User: The target is the 3-isopropylmalate dehydratase small subunit.

Target sequence: MKIRGRALVYGDKIDTDVIIPAKYLVYTDPALLGQHAMEPLDPEFPKKAKGAVLVAGRAFGMGSSREQAALALKGAGVLAVVAESFARIFFRNAINVGLPVLQAPGIREKVKDGDEVELDVEGGIVRNITTGEVIVGKPLRGLPLEILKAGGLLNYLKNSR

Starting binder sequence: QTFTIDGKVFDNVDDLVAYVEELQENADDDDEDYVMTDDDYDKYDETFPLYKELIKSGVSSESAEEIVYNLLSAF

Computed backbone of the complex, before any changes:
């Protein structure tokens, strides 16, 4: 599973209130949620997110266990999230909704905003195409990987019936 | 019909749903440096057989999907 896009780079401890503010949780449509993704931190994020790889620091998705955070990023057109580390429930919600996630310690030091990156989720590799650097992350395998390949849990279950 | 997950056996869907709700209430969101472990992969492997058991027992696909979704999120 290989994913390629332009990096949008952010910092540490981006919580679910930043990813999708509570006032938008009345929406269930990923496209509507996506219009407000990252709004408190970067009001321009929805205009840049389509086809992007989100690169973040430690504890991405911390805070409340709102599933709408992962849906909002996917609805904005984010192809994947690569972070130094993730909050547990966000990581699992991302897999459930078919948003690829890759833990890659050192990513913030080796990717700059606007760099072209290629992720190998199965191999756990991030290639910075712009600089030629390689970052070794944590590979995904087994059912989590198959869920991501199917585009989410719902699609996976439908295809396996 | 029984349902087995996380080393537990449930005699009916309502007891399974109650367990899932307990997991959600007790979920530890303090884990800000989460790393997926071999135990987590094992828990994933248990949920697909559970989904099939739910369907075979006559649970609607919508309900079975919701149960598995919430389990995978809350483990």
């Amino acid at each position: 599973m290989k994913i390629r896009g332009r990096a949008l780079v952010y910092g540490d401890k981006i919580d679910t209130d930043v990813i999708i503010p509570a006032k938008y949780l009345v929406y269930t449509d990923p496209a509507l949620l996506g219009q407000h993704a990252m709004e408190p931190l970067d009001p321009e994020f929805p205009k840049k997110a389509k086809g992007a790889v989100l690169v973040a620091g430690r504890a991405f998705g911390m805070g409340s266990s709102r599933e709408q955070a992962a849906l909002a990023l996917k609805g904005a057109g984010v192809l994947a999230v690569v972070a130094e580390s993730f909050a547990r429930i966000f990581f699992r919600n991302a897999i459930n909704v078919g948003l690829p996630v890759l833990q890659a310690p050192g990513i913030r030091e080796k990717v700059k905003d606007g760099d072209e990156v290629e992720l190998d989720v199965e191999g756990g590799i991030v290639r910075n195409i712009t600089t030629g650097e390689v970052i070794v992350g944590k590979p995904l395998r087994g059912l989590p990987l198959e869920i991501l390949k199917a585009g989410g849990l719902l699609n996976y279950l439908k295809n396996s019936r | 019909q029984t349902f087995t997950i996380d080393g537990k056996v449930f005699d009916n869907v309502d007891d399974l749903v109650a367990y899932v709700e307990e997991l959600q209430e007790n979920a530890d969101d303090d884990d800000e440096d989460y790393v997926m472990t071999d135990d987590d992969y094992d828990k994933y492997d248990e949920t697909f057989p559970l989904y099939k058991e739910l369907i075979k027992s006559g649970v609607s696909s919508e309900s079975a999907e919701e149960i598995v979704y919430n389990l995978l999120s809350a483990f």

Advisor: All structures and effects on binding here are computed estimates, untested by experiment.

User: What does Asp40Asn + Tyr41Leu do to the binder?

Advisor: It scores far below the starting sequence, which remains the parent. Binder Asp40 originally forms a salt bridge with target Arg92, and Tyr41 rests against target Arg141 and Pro144. The candidate has no reliable pose, perhaps because it gives up both a charge and a broad ring.

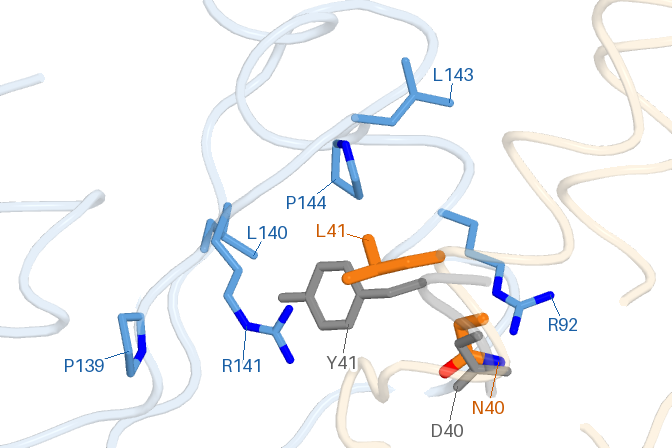
Asp40Asn + Tyr41Leu near target Arg92, Arg141 and Pro144, with old side chains gray, new ones orange and target residues blue. Each close-up shows one of several predicted models, with close polar atoms joined by dashes; the text goes by what most predictions agree on, which may be fewer bonds.

User: What about Ala27Asp + Tyr34Ile + Phe75Tyr?

Advisor: This is expected to reduce affinity sharply. In the binder's loop, Tyr34 lies against target Arg88 and Phe91 and hydrogen-bonds to Phe86 and Arg92, whereas isoleucine hardly reaches the target. Binder Asp27 gains a hydrogen bond to target Ser65, but position 75 loses its backbone bond to target Arg88. The missing ring at 34 is a plausible cause, though it is not isolated.

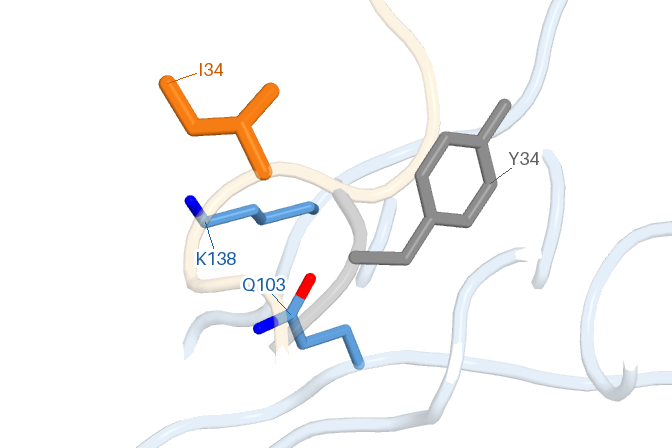
Tyr34Ile near target Gln103 and Lys138, with the old binder overlaid on the new pose.

User: How does Glu65Lys + Ala74Ile fare?

Advisor: It scores below the parent sequence. Both positions, in the binder's third helix, keep their contacts, while binder Ser73 loses a hydrogen bond to target Asn93 and new contacts form with target Arg92. These shifts do not clearly explain the decline.

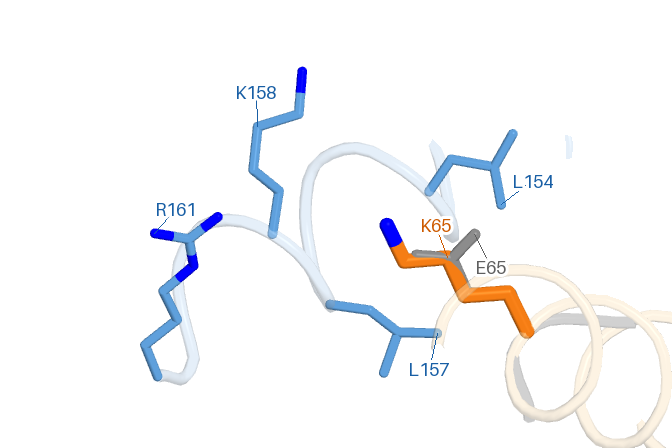
Glu65Lys beside target Leu154, Leu157, Lys158 and Arg161.

User: And Asp33Gln + Tyr34Leu + Met36Val + Ser73Asp?

Advisor: The candidate scores far below the parent sequence and cannot be placed reliably. The original residues engage target Arg58, Ser85, Phe91 and Asn93, among others. Smaller side chains at binder positions 34 and 36 may leave target Phe91 poorly covered.

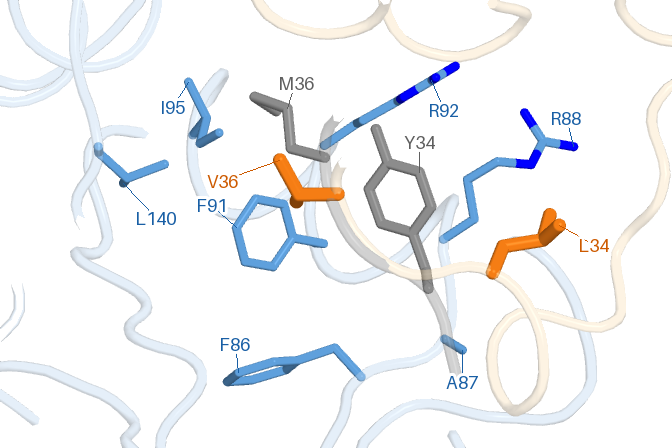
Tyr34Leu + Met36Val overlaid on the parent pose, near target Phe86, Arg88 and Phe91.

User: What follows from Asp28Glu + Tyr51Asn + Ser61Gly?

Advisor: A large reduction in affinity is expected, with no dependable pose. Binder Tyr51 had leaned on target Leu157 and Arg161, and Asp28 had a backbone hydrogen bond to target Arg88. Asparagine offers less packing surface, and glycine may loosen the third helix.

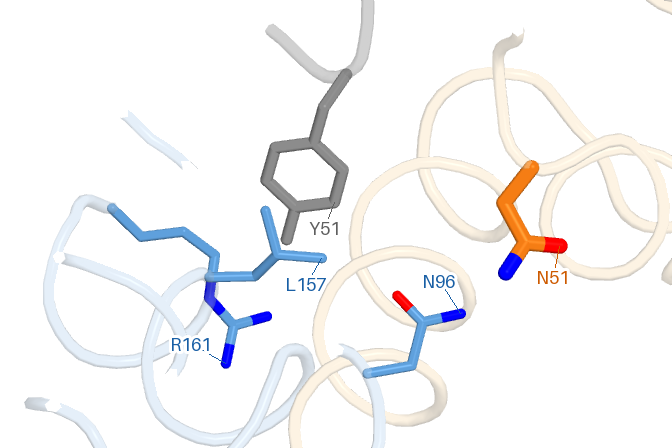
Tyr51Asn overlaid on the parent pose, near target Leu157 and Arg161.

User: What about Tyr51Phe + Ser61Phe?

Advisor: This pair is expected to enhance affinity, and both enter the parent sequence. Binder Ser61 only grazes target Arg161, but Phe61 reaches Leu154, Leu157, Lys158 and Arg161 at the target's C-terminal end. Binder Phe51 keeps its contact with target Leu157. Covering those leucines with a nonpolar ring probably helps, although the replacements are not separated.

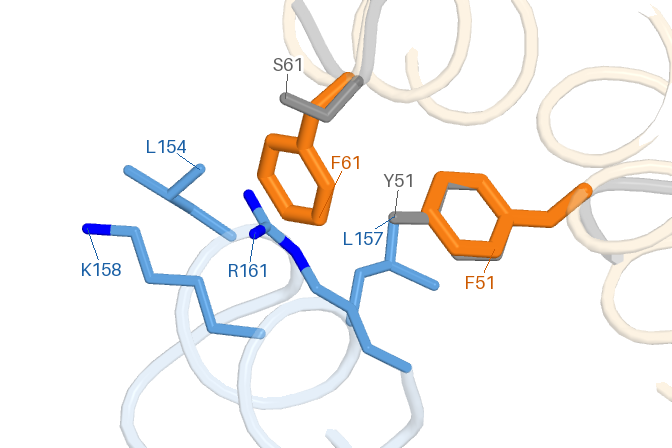
Tyr51Phe + Ser61Phe beside target Leu154, Leu157, Lys158 and Arg161.

User: How does Asp31Glu + Glu65Asn compare?

Advisor: It scores far below the parent sequence and yields no trustworthy pose. Binder Asp31 had paired with the backbone of target Arg88, and Glu65 had touched target Leu154 and Leu157. Short, polar asparagine may suit both the helix and those leucines poorly.

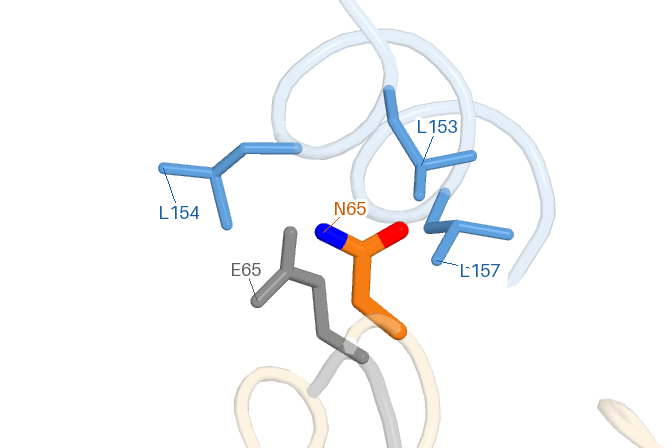
Glu65Asn overlaid on the parent pose, near target Leu153, Leu154 and Leu157.

User: And Glu32Val + Tyr44Met + Phe75Leu?

Advisor: The candidate scores above the parent sequence and takes its place. Binder Val32 retains the contacts with target Ala59 and Ser85. Met44, in the binder's second helix, keeps target Pro144 while trading Leu143 and Ile147 for Arg92. Binder Leu75 keeps a backbone bond to target Arg88 but not Arg92. The contacts offer no obvious reason for the gain.

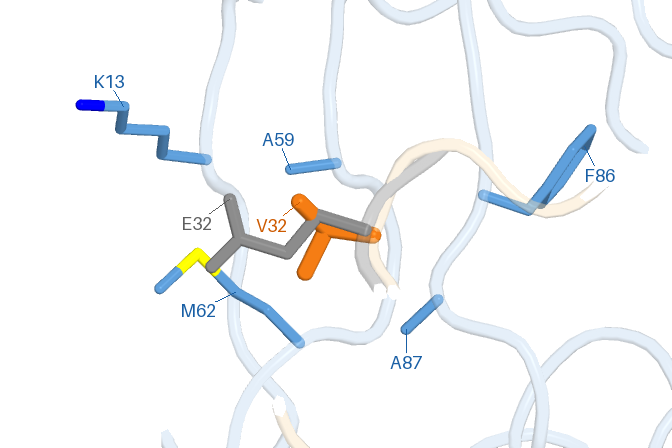
Glu32Val near target Ala59, Met62 and Phe86.

User: What does Asp33Leu + Met44Asp + Phe51Pro + Leu72Ile do?

Advisor: It is expected to reduce affinity greatly, and its placement is uncertain. Binder Met44, Phe51 and Leu72 had covered target Pro144, Leu157 and Leu153, respectively. Proline may disrupt the second helix, while aspartate brings charge to a packing position.

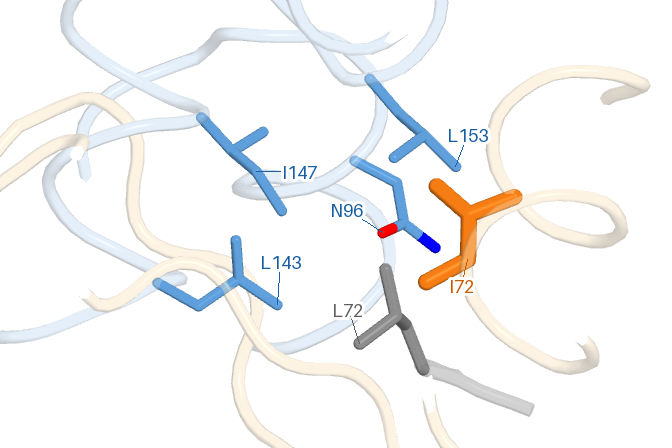
Leu72Ile overlaid on the parent pose, near target Leu143, Ile147 and Leu153.

User: What about Tyr69Lys + Ser73Thr?

Advisor: It scores level with the parent sequence, which stays. Binder Lys69 forms a salt bridge with target Glu67 and, like tyrosine, touches Asn96 and Leu153. Binder Thr73 exchanges a hydrogen bond to target Asn93 for packing against Arg92 and Asn93. The trades may balance.

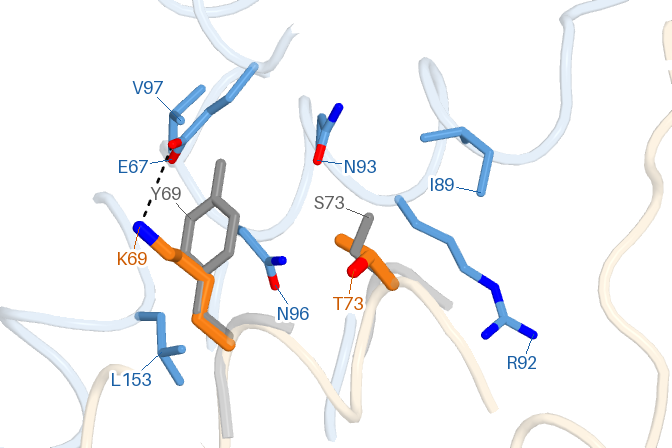
Tyr69Lys + Ser73Thr near target Glu67, Asn93 and Asn96.

User: And Asp31Gln + Leu72Met + Ser73Leu + Leu75Asp?

Advisor: This scores far below the parent sequence. The old residues hydrogen-bond to target Arg88, Arg92 and Asn93, mostly through backbone atoms. Without a credible new pose, the loss cannot be traced to one replacement.

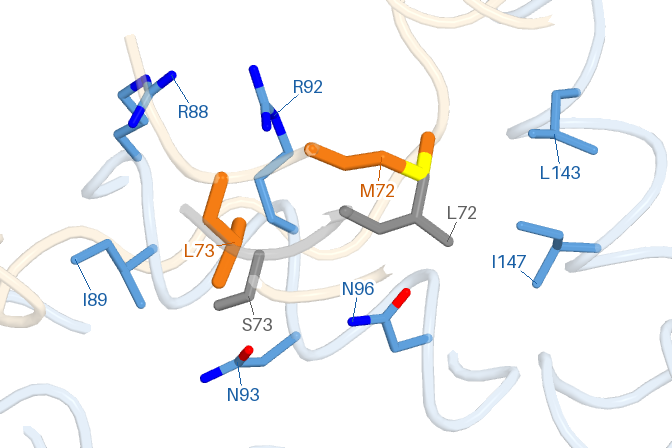
Leu72Met + Ser73Leu overlaid on the parent pose, near target Arg92, Asn93 and Leu143.

User: How does Val32Ile + Ser73Thr fare?

Advisor: Predicted affinity is essentially unchanged, and neither is kept. Binder Ile32 meets target Ala59 and Ser85 as valine does, so its extra carbon seems to add little. Binder Thr73 touches target Arg92 instead of bonding to Asn93.

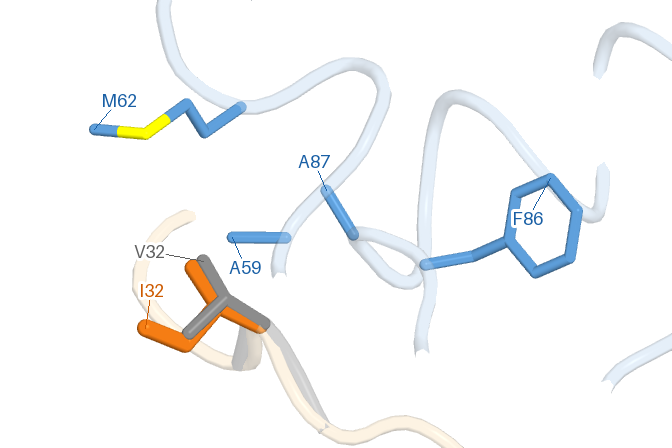
Val32Ile near target Ala59, Met62 and Phe86.

User: What follows from Asp29Asn + Met36Pro + Glu65Tyr + Leu72Met?

Advisor: The combination is expected to enhance affinity and becomes the parent sequence. Binder Asp29 only skims the target, whereas Asn29 hydrogen-bonds to the backbone of target Gly61, Gly63, Ser64, Arg88, Ile89 and Phe90. An amide can donate as well as accept hydrogen bonds, which may suit this pocket.

Binder Tyr65 adds target Leu153 to its contacts with Leu154 and Leu157. Binder Met72 shifts from target Leu153 to Leu143, and binder Pro36 keeps target Phe91 but loses Pro144. No single replacement can take the credit.

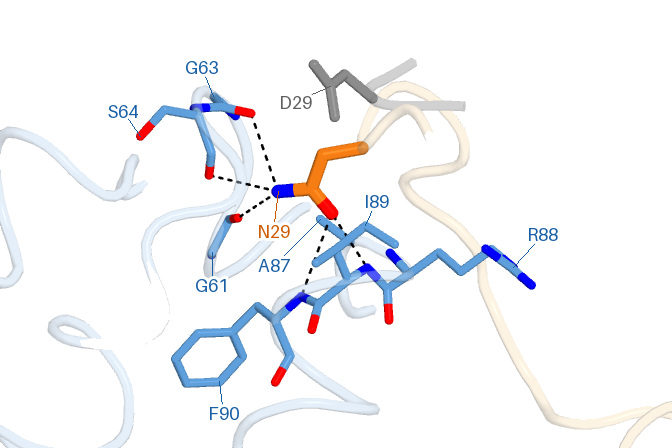
Asp29Asn among target Gly61, Gly63, Ser64, Arg88, Ile89 and Phe90.

User: What about Ile55Met + Tyr69Lys?

Advisor: It scores about the same, so the parent sequence stands. Binder position 55 makes no lasting target contact either way. Binder Lys69 replaces a hydrogen bond to target Glu67 with a salt bridge, apparently an even exchange.

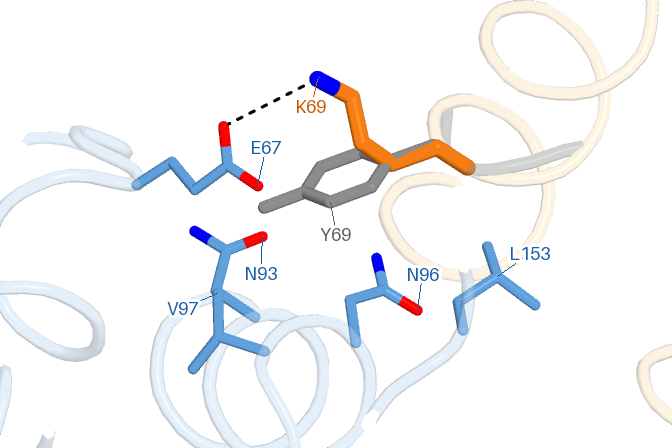
Tyr69Lys near target Glu67, Asn96 and Leu153.

User: And Asp33Asn + Tyr69Lys + Ser73Thr?

Advisor: No appreciable change in affinity is expected, and nothing carries forward. Binder Asn33 preserves the contacts with target Ser85, Phe86 and Gln103, suggesting that charge is dispensable there. Lys69 again pairs with target Glu67, and Thr73 rests against target Arg92 and Asn93.

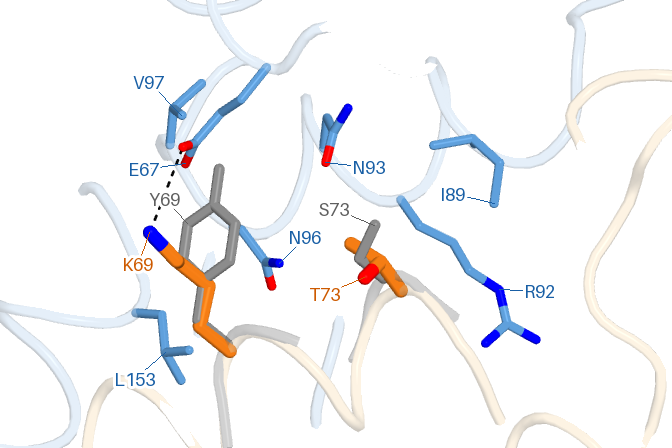
Tyr69Lys + Ser73Thr beside target Glu67, Arg92 and Asn93.

User: How does Asn29Leu + Phe48His + Tyr65Gln + Leu71Tyr compare?

Advisor: It scores far below the parent sequence. Binder Leu29 still touches target Ile89, but its side chain cannot make asparagine's hydrogen bonds, and Gln65 loses target Leu153. These losses probably outweigh the new bonds from binder His48 to target Tyr156 and Ser160. Binder Tyr71 makes no persistent contact.

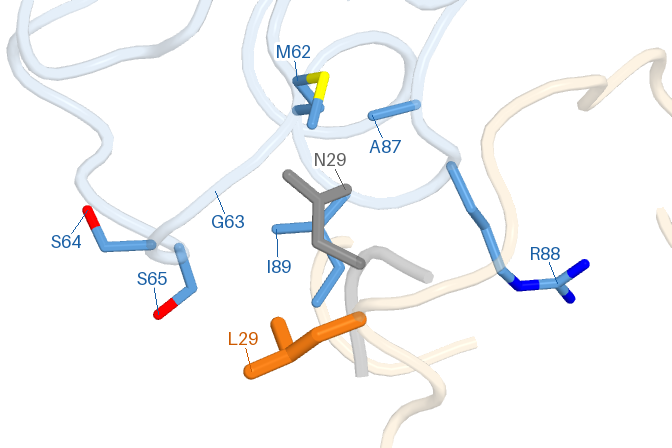
Asn29Leu near target Gly63, Ser64 and Ile89.

User: What does Ile5Val + Tyr65Asp do?

Advisor: It is expected to reduce affinity substantially. Binder position 5 lies outside the interface. The pose shifts, with Asp65 leaving the target's leucines for its Arg92 and Asn96, and binder Asn29 losing its bonds to target Gly61, Gly63 and Ser64. A short, charged side chain seems ill suited to the leucine patch.

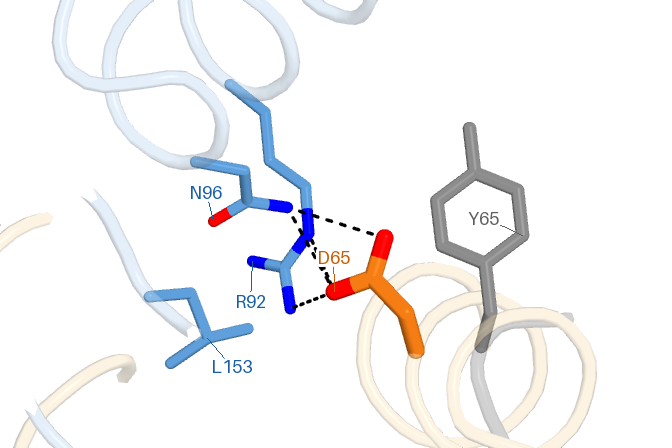
Tyr65Asp near target Arg92, Asn96 and Leu153, with the old binder overlaid on the new pose.

User: And Asp40Asn + Phe61Leu + Tyr65Met + Leu75Phe?

Advisor: This candidate scores far below the parent sequence. Binder Asn40 loses the salt bridge to target Arg92, Leu61 merely brushes target Arg161, and Met65 trades target Leu153 for Lys158. Binder Phe75 keeps the backbone bonds, but Asn29 loses part of its network. Several weakened anchors may share the blame.

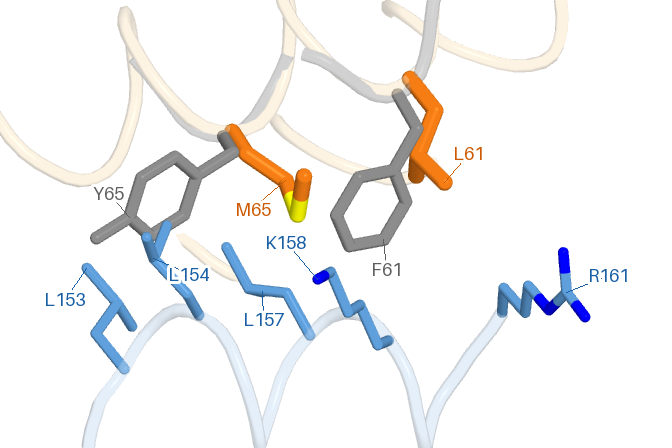
Phe61Leu + Tyr65Met beside target Leu153, Leu154, Leu157 and Arg161.

User: What about Met44Phe + Glu53Ser + Tyr69Lys + Ser73Thr?

Advisor: It scores on a par with the parent sequence, which is retained. Binder Phe44 adds packing against target Leu143, while binder Asp45 loses its hydrogen bond to that residue, possibly offsetting the gain. Binder position 53 stays clear of the target, and Lys69 and Thr73 behave much as before.

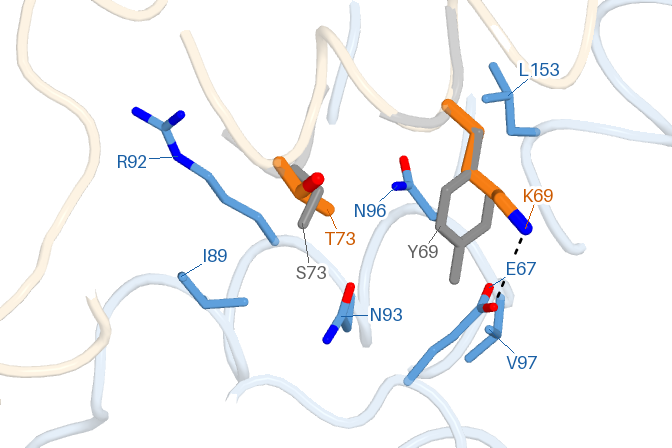
Tyr69Lys + Ser73Thr near target Glu67, Arg92, Asn93 and Asn96.

User: Which design is best overall?

Advisor: The design carrying Asp29Asn + Glu32Val + Met36Pro + Tyr44Met + Tyr51Phe + Ser61Phe + Glu65Tyr + Leu72Met + Phe75Leu scores far above the start, and its interface is predicted with confidence.

Its sequence: QTFTIDGKVFDNVDDLVAYVEELQENADNDDVDYVPTDDDYDKMDETFPLFKELIKSGVSFESAYEIVYNLMSAL

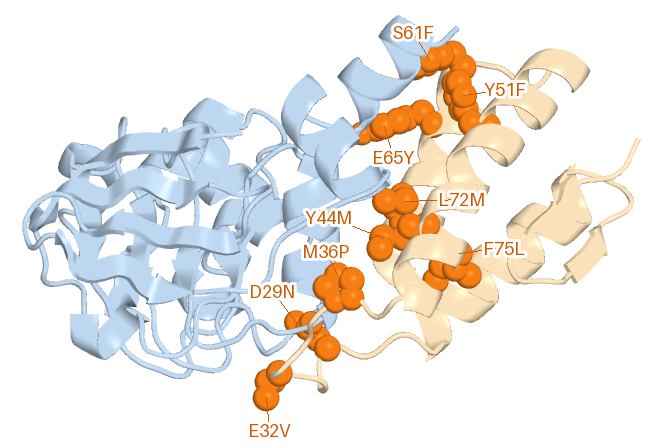
The final complex, with the target pale blue, the binder pale orange and side chains that differ from the start as orange spheres.

User: What does this target want from a binder?

Advisor: The predictions favor aromatic side chains at binder positions 48, 51, 61 and 65, covering the target helix around Leu153, Leu154 and Leu157. In the binder's loop, they favor Asn29 bonding to the target backbone and Tyr34 against target Arg88, Phe91 and Arg92. Acidic binder residues 38 and 40 pair with target Arg141 and Arg92, while binder Tyr41 covers target Pro144.

There is more freedom at binder positions 32 (valine or isoleucine), 33 (aspartate or asparagine), 44 (methionine or phenylalanine), 69 (tyrosine or lysine) and 73 (serine or threonine). The predictions disfavor leucine at 29, aliphatic residues at 34, loss of the charge at 40, short polar residues at 65, and proline or glycine replacements within the helices. Because the replacements come in groups, each preference remains an inference.